# Fitting a minibinder to a MarR-type protein

The target was an HTH marR-type domain-containing protein from Streptomycetaceae. Its binding site was mostly helical, formed by an N-terminal stretch bearing aromatic side chains, a C-terminal stretch rich in leucines, and charged residues scattered around them.

Target sequence: MDQLAQAAALYYRNFAAVAAERDLTLMQGKMLGLLRRPMPMRSLADLLACDASNVTGIVDRLAARGLVRREADPSDRRVKRVILTEEGEETVRQIRSELMSNLTGLEGLGEEDRRSFQRLLGQVLPAVSV

The binder was a 69-residue miniprotein with four helices.

Starting design: MSEALRDILALAIAAYPRLSPDGDDFRRLVARLQSGDLDDATFRRILKELVFEVLIVGEDAEEARRRRR

Computed backbone of the complex, before any changes:
């Protein structure tokens, strides 16, 4: 239990540091990462586990920096969707690239490691439809 | 299994309950990692993508405790 929490905390601390290099909070960085597709404000609140006023505040701050914008949902104009701007997409690309480059210990993995991971992943997570 | 892979597996397990059944990039990456005979370069790339997805949709344990209190 504690070892899993410590491993998770280290990974989240690294993510927070990468976001902070770009003057983003962890929550702001997570929101940008979620926006690979336009998303309703409600969906962002659910995924970030925060209330609507908190999501609005994060979106307002990101929009003020030109990283996101709002638009009406084509299927229901009462629904507002948030989308990345070009600058927002570049920021996500930079964060993603740096996080991936920080993942040491994955070079040199062989067939046995891969098969062990695949086996354990299938045992602890239910089969997932593609 | 290496320590990095164990950490990634633990992160994936922790994030899994927060996912919806559809439209989730995390679930797609898990399915790819479970399917087929992937070459090592492809496996590593998908694994790195999985870590990013986990960190985006997952919840830091300390953050979760504060929110529930």
């Amino acid at each position: 239990m504690d070892q899993l929490a410590q491993a998770a905390a280290l990974y989240y601390r690294n993510f927070a540091a990468v976001a902070a290099e770009r003057d983003l909070t962890l929550m702001q960085g997570k929101m940008l990462g979620l926006l690979r597709r336009p998303m309703p404000m409600r969906s962002l609140a659910d995924l970030l586990a925060c209330d609507a006023s908190n999501v609005t505040g994060i979106v307002d701050r990101l929009a003020a920096r030109g990283l996101v914008r709002r638009e009406a949902d084509p299927s229901d104009r009462r629904v507002k969707r948030v989308i990345l701007t070009e600058e927002g997409e570049e920021t996500v690309r930079q964060i993603r690239s740096e996080l991936m480059s920080n993942l040491t210990g994955l070079e040199g993995l062989g067939e046995e490691d891969r098969r062990s991971f695949q086996r354990l992943l299938g045992q602890v997570l239910p089969a997932v439809s593609v | 299994m290496s320590e990095a892979l164990r950490d990634i597996l633990a992160l994936a397990i922790a994030a899994y309950p927060r996912l919806s059944p559809d439209g989730d990039d995390f679930r797609r990456l898990v399915a790819r990692l479970q399917s087929g005979d992937l070459d090592d370069a492809t496996f590593r790339r998908i694994l790195k993508e999985l870590v990013f997805e986990v960190l985006i949709v997952g919840e830091d344990a300390e953050e979760a405790r504060r929110r529930r209190r």

In each round, a script chose one or more mutations and applied them to the running best. Every structure, contact and outcome here reflects a structure prediction model's view of the interface, and none was measured in a lab.

## Helix 1 and the end of helix 3

Round 1 combined A4P, L55A and E59G. The binder's Ala4 lay against target Gly105, its Leu55 rested on target Tyr11, Tyr12 and Phe15, and its Glu59 made a backbone hydrogen bond to that same Tyr12. The set was predicted to be tolerated, and the starting design stayed the running best. Ala55 reached only target Phe15 and the hydrogen bond disappeared, but new packing elsewhere, including binder Ile56 against target Lys30, may have compensated.

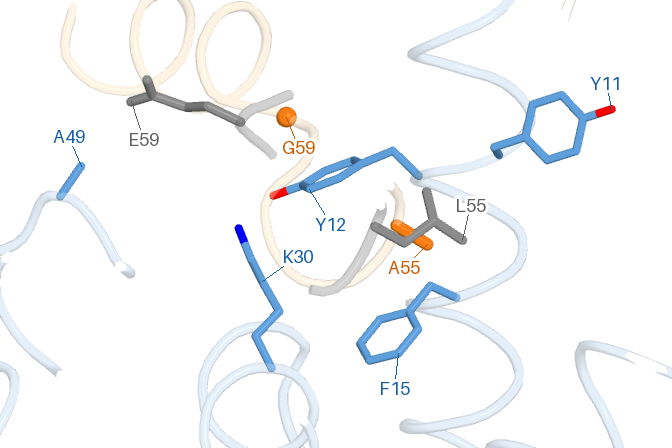
L55A and E59G near target Tyr11, Tyr12 and Phe15, with old side chains in gray, new ones in orange and target residues in blue. Only one of the repeated predictions is pictured each time, with dashes for its possible hydrogen bonds; only those that persist from model to model count as bonds in the text.

Round 2 tried I8V, shortening a helix 1 side chain that touched the target's Leu106 and Phe117. The variant came out level in the prediction and was not kept. Valine reached the same partners, which suggests that the missing carbon was dispensable.

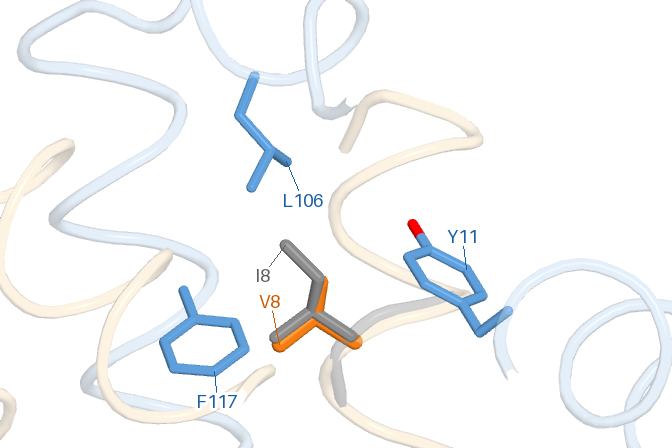
I8V beside the target's Tyr11, Leu106 and Phe117.

Farther along helix 1, round 3 made Y16W, where tyrosine had leaned on target Leu125. Predicted binding was about the same, so tyrosine stayed. The larger ring also reached target Pro126 and Val128, while binder Val30 lost touch with target Leu121. Covering more surface locally brought no clear benefit.

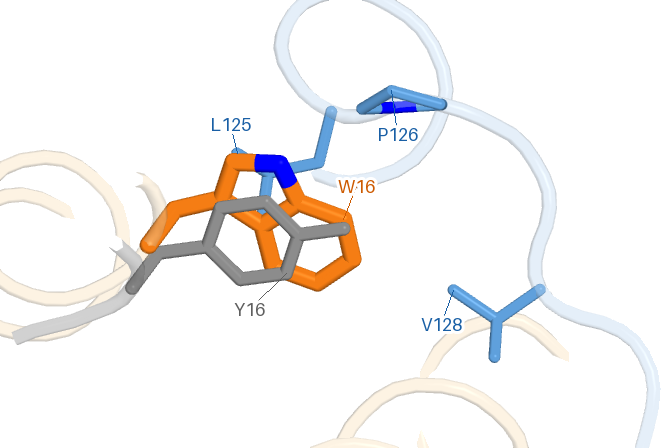
Y16W with the target's Leu125, Pro126 and Val128.

Round 4 introduced D60M in the loop after helix 3, replacing an aspartate that sat against target Tyr12. The modelled interface held steady, and the mutation was dropped. Methionine settled on target Leu26 instead, apparently an even trade.

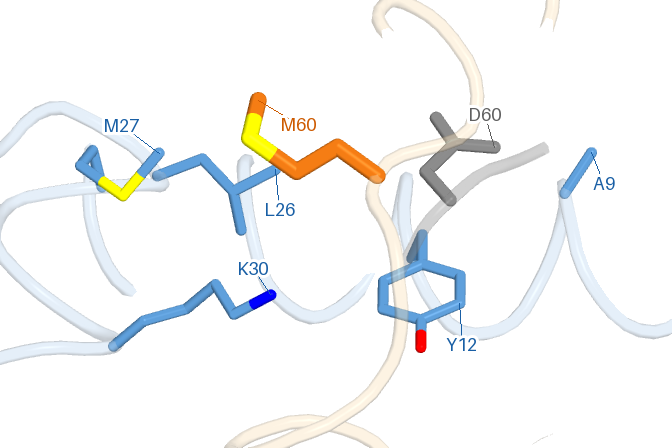
D60M among the target's Tyr12, Leu26 and Met27.

## Around the target's Phe117

Round 5 brought L9G, L11V and F43I. In helix 1, Leu9 had contacted target Phe117, Leu120 and Leu121, and Leu11 had met target Ala8 and Tyr11. Phe43, in helix 3, had rested on target Arg114 and Phe117. The variant was predicted to bind far worse and could not be placed reliably on the target. All three mutations removed hydrophobic bulk, and glycine also tends to destabilize helices. Either effect could have contributed.

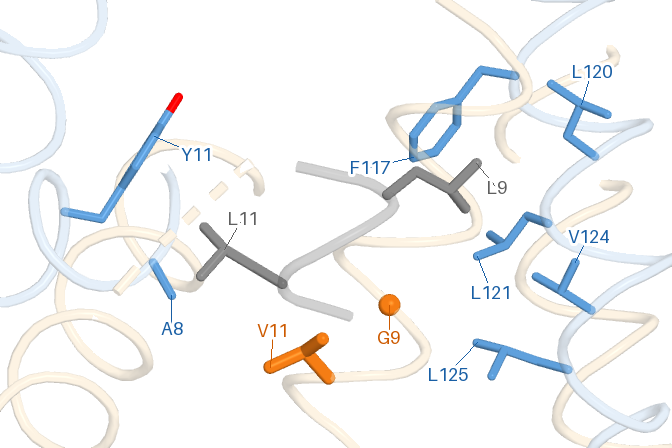
L11V and L9G laid onto the earlier design's pose, near target Tyr11, Phe117 and Leu121.

In round 6, the mutations were L5F, F43Y and E63R. Binder Leu5 had touched target Leu109, Asp113 and Phe117, binder Phe43 had lain on target Arg114 and Phe117, and Glu63 in helix 4 had no regular partner. This design came out behind in the prediction. Phe5 preserved the leucine's contacts and Arg63 grazed target Leu26 and Met27, but Tyr43 lost target Phe117. Its added hydroxyl may have suited that greasy patch poorly, though it was not tested alone.

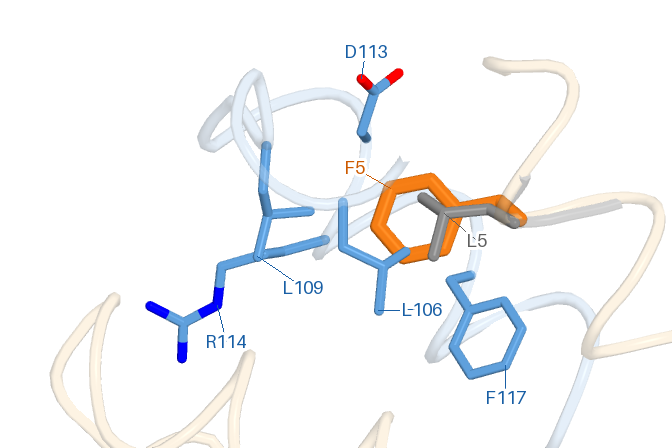
L5F beside the target's Leu109, Asp113 and Phe117.

Round 7 made A12L, at a helix 1 alanine that only brushed target Leu125. The mutation was predicted to strengthen binding, and it entered the running best. Leucine made light contact with target Phe117, Leu121 and Leu125. Nearby, binder Leu5 gained target Leu106 and binder Phe43 gained target Leu109. The longer nonpolar side chain probably filled spare room and helped its neighbors settle.

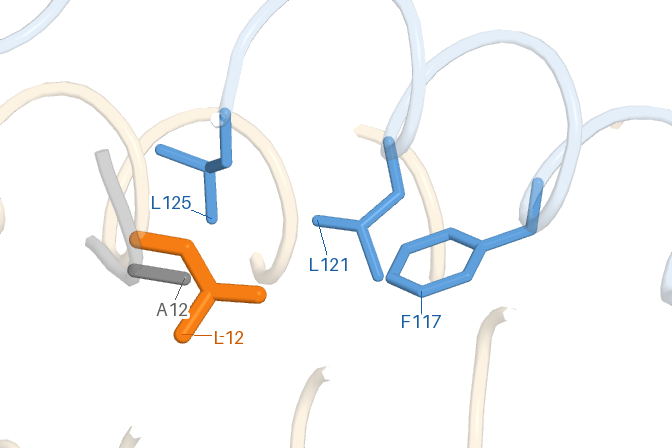
A12L with the target's Phe117, Leu121 and Leu125.

## The binder's ends and charged surface

Round 8 combined M1Y, D7M and R67N. The binder's Met1 had covered target Ser116, Phe117 and Leu120, its Asp7 had touched target Tyr11, and its Arg67 had skimmed target Met27. The modelled interface deteriorated. Met7 spread across target Ala7, Leu10 and Tyr11, and Asn67 still skimmed the same methionine, but Tyr1 retained only target Ser116. Losing cover over the hydrophobic patch may have outweighed the gains, as may the loss of binder Val54's backbone hydrogen bond to target Tyr12.

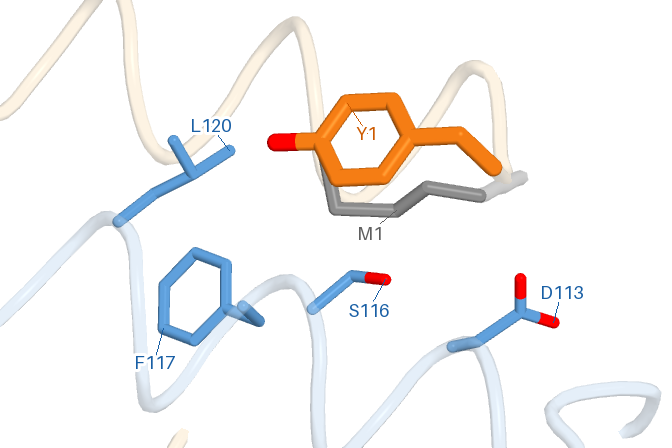
M1Y near the target's Ser116, Phe117 and Leu120.

Round 9 tested A64I at a helix 4 position with no consistent target contact. The mutation was predicted to be tolerated but was not carried forward. Isoleucine found no partner either, so its extra bulk presumably had nothing to act on.

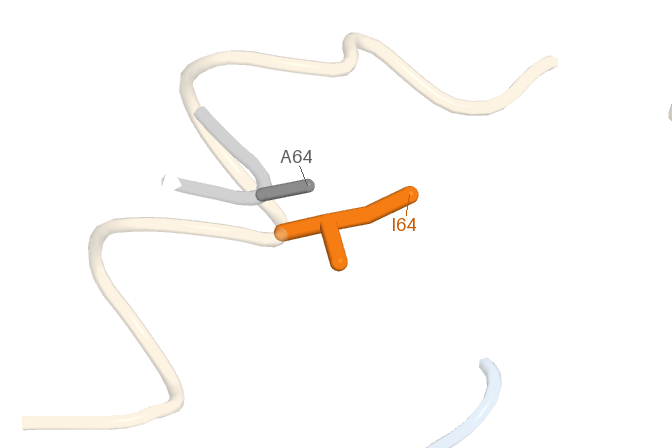
A64I, with no target residue close enough to be drawn.

R28Y, D40W and E62W arrived together in round 10. Of the binder residues replaced, only Asp40 in helix 3 had steadily engaged the target, touching its Leu109 and forming a salt bridge with its Arg114. The variant fell far behind in the prediction, with no dependable binding arrangement. Tryptophan cannot form that salt bridge, which is a plausible cause, although exchanging three charges for aromatic rings could also have disturbed the binder itself.

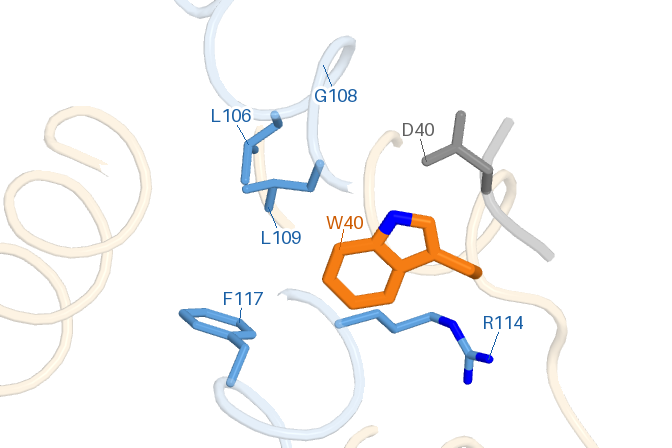
D40W near the target's Leu109, Arg114 and Phe117.

## Helices 1 and 3 along the target's helices

Round 11 made L11E, L12V and F43G. Binder Leu11 had sat on target Ala8 and Tyr11, binder Leu12 had lightly met target Phe117, Leu121 and Leu125, and binder Phe43 had lain against target Leu109, Arg114 and Phe117. The combination was predicted to be severely damaging, and no trustworthy pose emerged. A charge on a nonpolar face, a shorter side chain and a missing ring were all plausible liabilities.

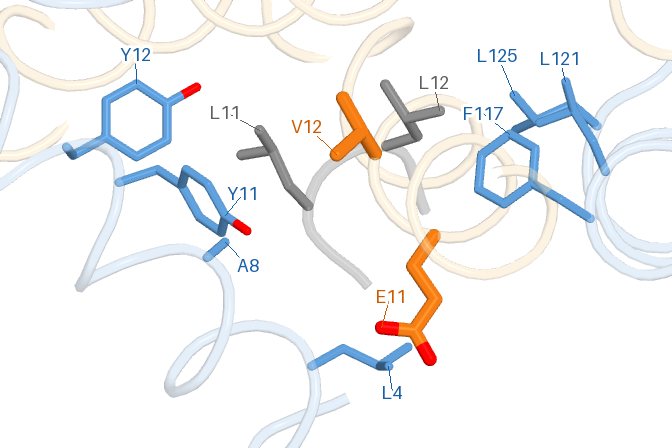
L11E and L12V laid onto the earlier design's pose, near target Ala8, Tyr11, Phe117 and Leu125.

Round 12 reversed a charge with E3R, at a helix 1 position that had no stable contact with the target. Predicted binding hardly moved, and the running best stood. Arginine likewise found no lasting partner, the likely reason its charge mattered so little.

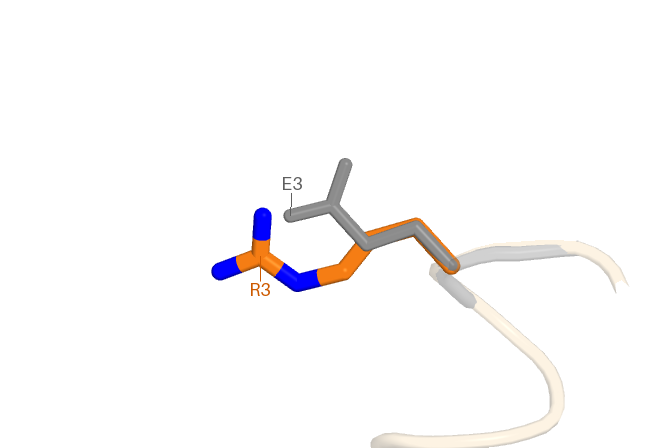
E3R, with no target residue near enough to show.

Round 13 joined E3R to L5P and V54I. Binder Glu3 had been unengaged, binder Leu5 had touched target Leu106, Leu109, Asp113 and Phe117, and binder Val54 had hydrogen-bonded through its backbone to target Tyr12. The modelled interface improved, and all three mutations were kept.

Pro5 rested only on target Leu109, while Arg3 and Ile54 just grazed target Gln3 and Tyr12, respectively. Binder Ser2, however, gained hydrogen bonds to target Asp113. Proline often fits a helix's first turn and may have helped position that serine. E3R alone had been neutral, but the contributions within this set could not be separated.

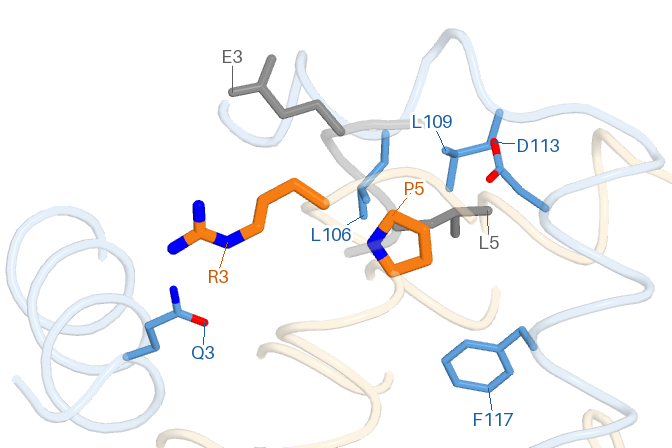
L5P and E3R with the target's Gln3, Leu109 and Asp113.

Round 14 altered helix 3 with R44G, F52W and I54S. Binder Arg44 had contacted target Glu107 and Leu109, hydrogen-bonding to the latter's backbone. Phe52 had leaned on target Arg96 and Leu99, and Ile54 had brushed target Tyr12. The variant was predicted to bind worse. Trp52 added target Phe15, Gly33, Val92 and Ile95, and Ser54 still brushed the tyrosine, but Gly44 kept none of the arginine's interactions. That loss, along with glycine's flexibility, may have cost more than the tryptophan supplied.

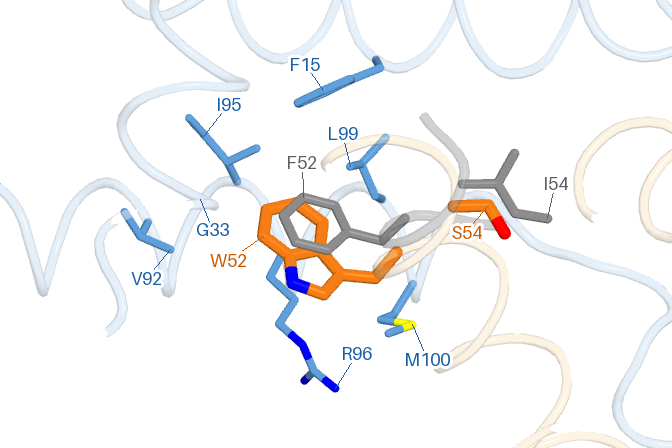
F52W and I54S, with the target's Phe15, Ile95, Arg96 and Leu99.

Round 15 tried D39A, I56V and E59H, around the two ends of helix 3. Asp39 had faintly touched target Arg114, Ile56 had sat on target Gly33 and Leu34, and Glu59 had made a backbone hydrogen bond to target Tyr12. The set was predicted to weaken binding. Ala39 had no steady partner, yet Val56 and His59 kept the old contacts and added target Phe15 and Ala49, respectively. The contacts did not explain this result.

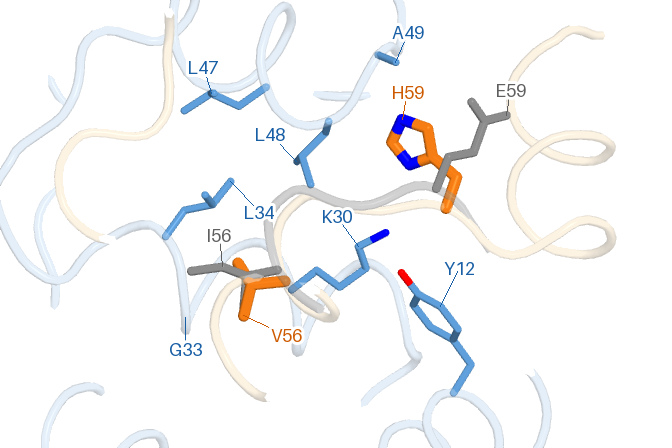
I56V and E59H near the target's Tyr12, Gly33, Leu34 and Ala49.

## Around the target's Tyr11 and Leu106

Round 16 combined I8R, L11M and R67Y. Binder Ile8 had touched target Leu106, binder Leu11 had met target Leu4, Ala8 and Tyr11, and binder Arg67 had hydrogen-bonded to the backbone of target Ala49. Predicted binding was much weaker, and the binder's placement became too uncertain to read contacts from. Arginine at position 8 put a charge where nonpolar isoleucine and valine had both fitted, making it a reasonable but unproven suspect.

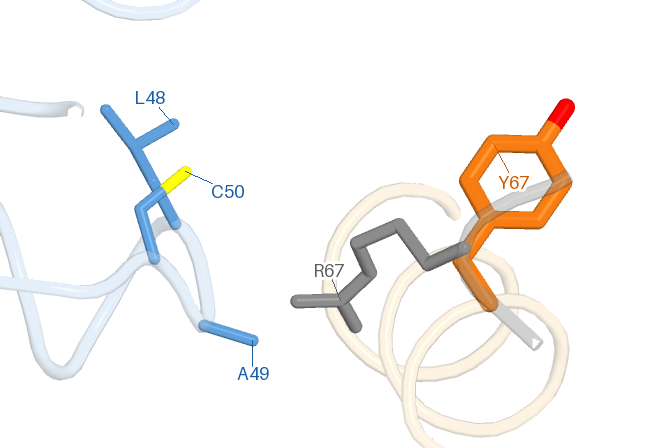
R67Y beside the target's Leu48, Ala49 and Cys50.

In round 17, L11F came with S20Y and D60S. Binder Leu11 still lay on target Leu4, Ala8 and Tyr11, Ser20 in helix 1 had no regular partner, and binder Asp60 touched target Tyr12. The variant drew level in the prediction and was not adopted. Phe11 kept the leucine's partners and added target Ala7, Tyr20 reached target Val128, and Ser60 stayed on target Tyr12. Position 11 seemed to have room for an aromatic ring.

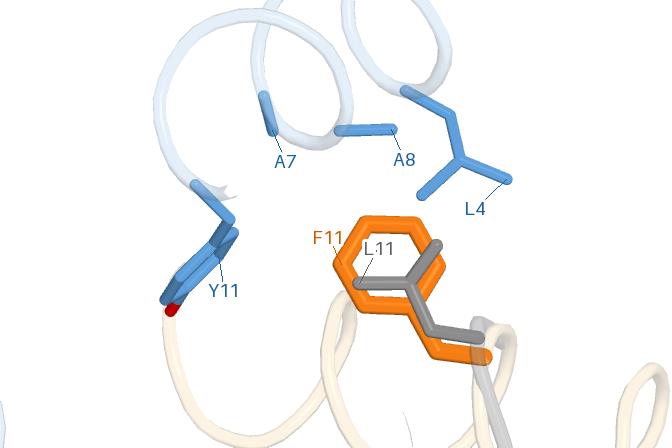
L11F among the target's Leu4, Ala7, Ala8 and Tyr11.

Round 18 made R28K, K48I and E49L. Arg28 in helix 2 had no persistent contact. In helix 3, Lys48 had stretched across target Met100, Leu103 and Leu106, and Glu49 had skimmed target Arg96 and Met100. The modelled interface deteriorated sharply, leaving no reliable pose. Lysine can lay its long carbon chain on a nonpolar surface while keeping its charge exposed, and isoleucine may have lacked that reach. Removing two adjacent charges might also have unsettled the helix.

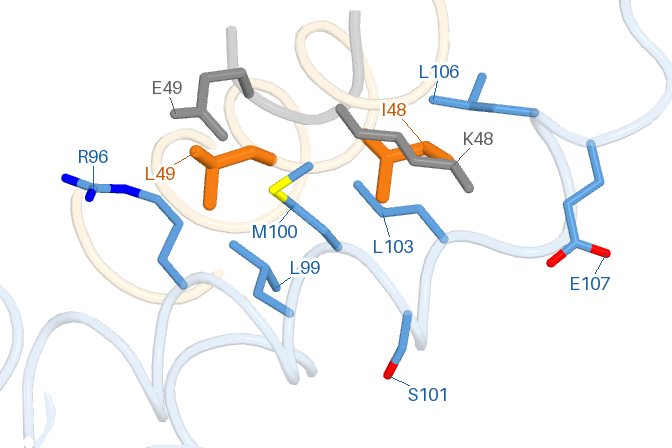
K48I and E49L laid onto the earlier design's pose, near target Arg96, Met100, Leu103 and Leu106.

Round 19 brought together Y16W, L55V and A61P. Binder Tyr16 had rested on target Leu125 and Val128. Binder Leu55 had contacted target Tyr11, Tyr12, Phe15 and Leu99, with a backbone hydrogen bond to Tyr12, while Ala61 in helix 4 had no steady partner. The design came out ahead in the prediction and became the running best.

Trp16 kept the tyrosine's partners, Val55 retained only target Tyr11 and Phe15, and Pro61 met target Ala5. Binder Ile8 also gained target Tyr11, and binder Arg27 hydrogen-bonded to the backbone of target Ser129. Proline may have steadied the start of helix 4, or valine may have allowed a closer fit. Y16W alone had been neutral in the starting design, and no single mutation could take the credit.

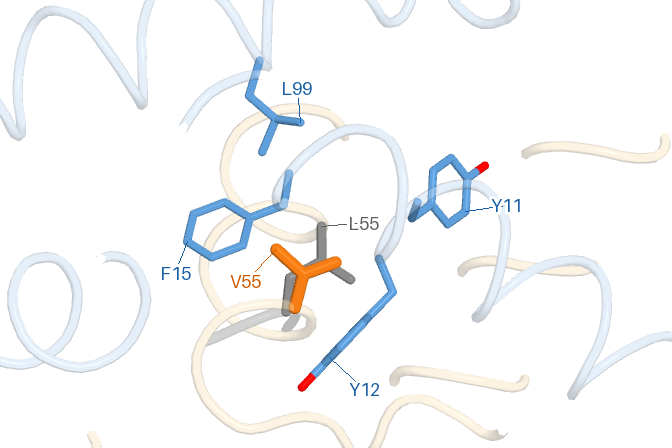
L55V with the target's Tyr11, Tyr12, Phe15 and Leu99.

## The whole interface

The best design overall came from round 19 and carried E3R, L5P, A12L, Y16W, V54I, L55V and A61P. It was predicted to bind far better than the starting design, with a confidently modelled interface.

Final design: MSRAPRDILALLIAAWPRLSPDGDDFRRLVARLQSGDLDDATFRRILKELVFEIVIVGEDPEEARRRRR

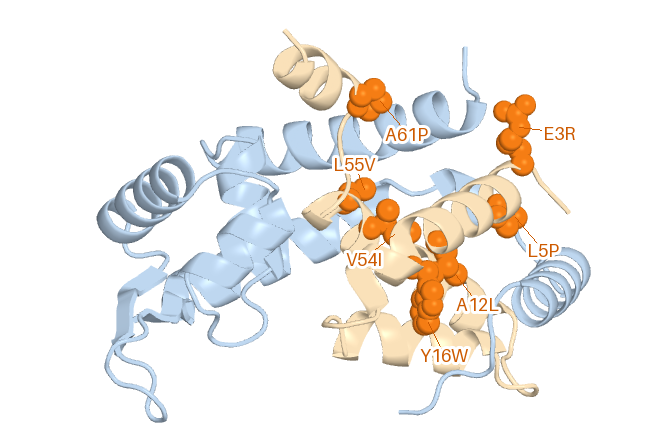
The whole final complex, with the target in pale blue, the binder in pale orange and side chains that differ from the start as orange spheres.

The predictions favored a broad nonpolar face against the target's C-terminal helices. Binder Leu9, Leu33, Phe43 and Leu47 gathered around target Phe117, and leucine at nearby position 12 was the only mutation predicted to be advantageous on its own. Binder Ile8, Leu11, Val51 and Val55 surrounded target Tyr11. Size had some latitude: position 8 accepted isoleucine or valine, position 11 leucine or phenylalanine, position 16 tyrosine or tryptophan, and position 55 side chains smaller than leucine.

Around that face, the favored model used polar side chains with specific partners. Binder Ser2 paired with target Asp113, binder Asp40 with target Arg114, and binder Arg44 with the backbone of target Leu109. Binder Lys48 combined nonpolar packing with a salt bridge to target Glu107. Prolines at binder positions 5 and 61, near helix starts, each belonged to a favored set.

The predictions disfavored sets that put glycine into the contacting helices, placed a charge at binder position 8 or 11, replaced binder Phe43, or removed the charged side chains at positions 40, 44 and 48. Even valine and methionine at position 11 appeared only in strongly disfavored designs. All these warnings came from combined mutations, so none convicts a single residue. Together they suggest preserving the nonpolar face and its polar anchors, since extra contacts alone did not reliably improve predicted binding.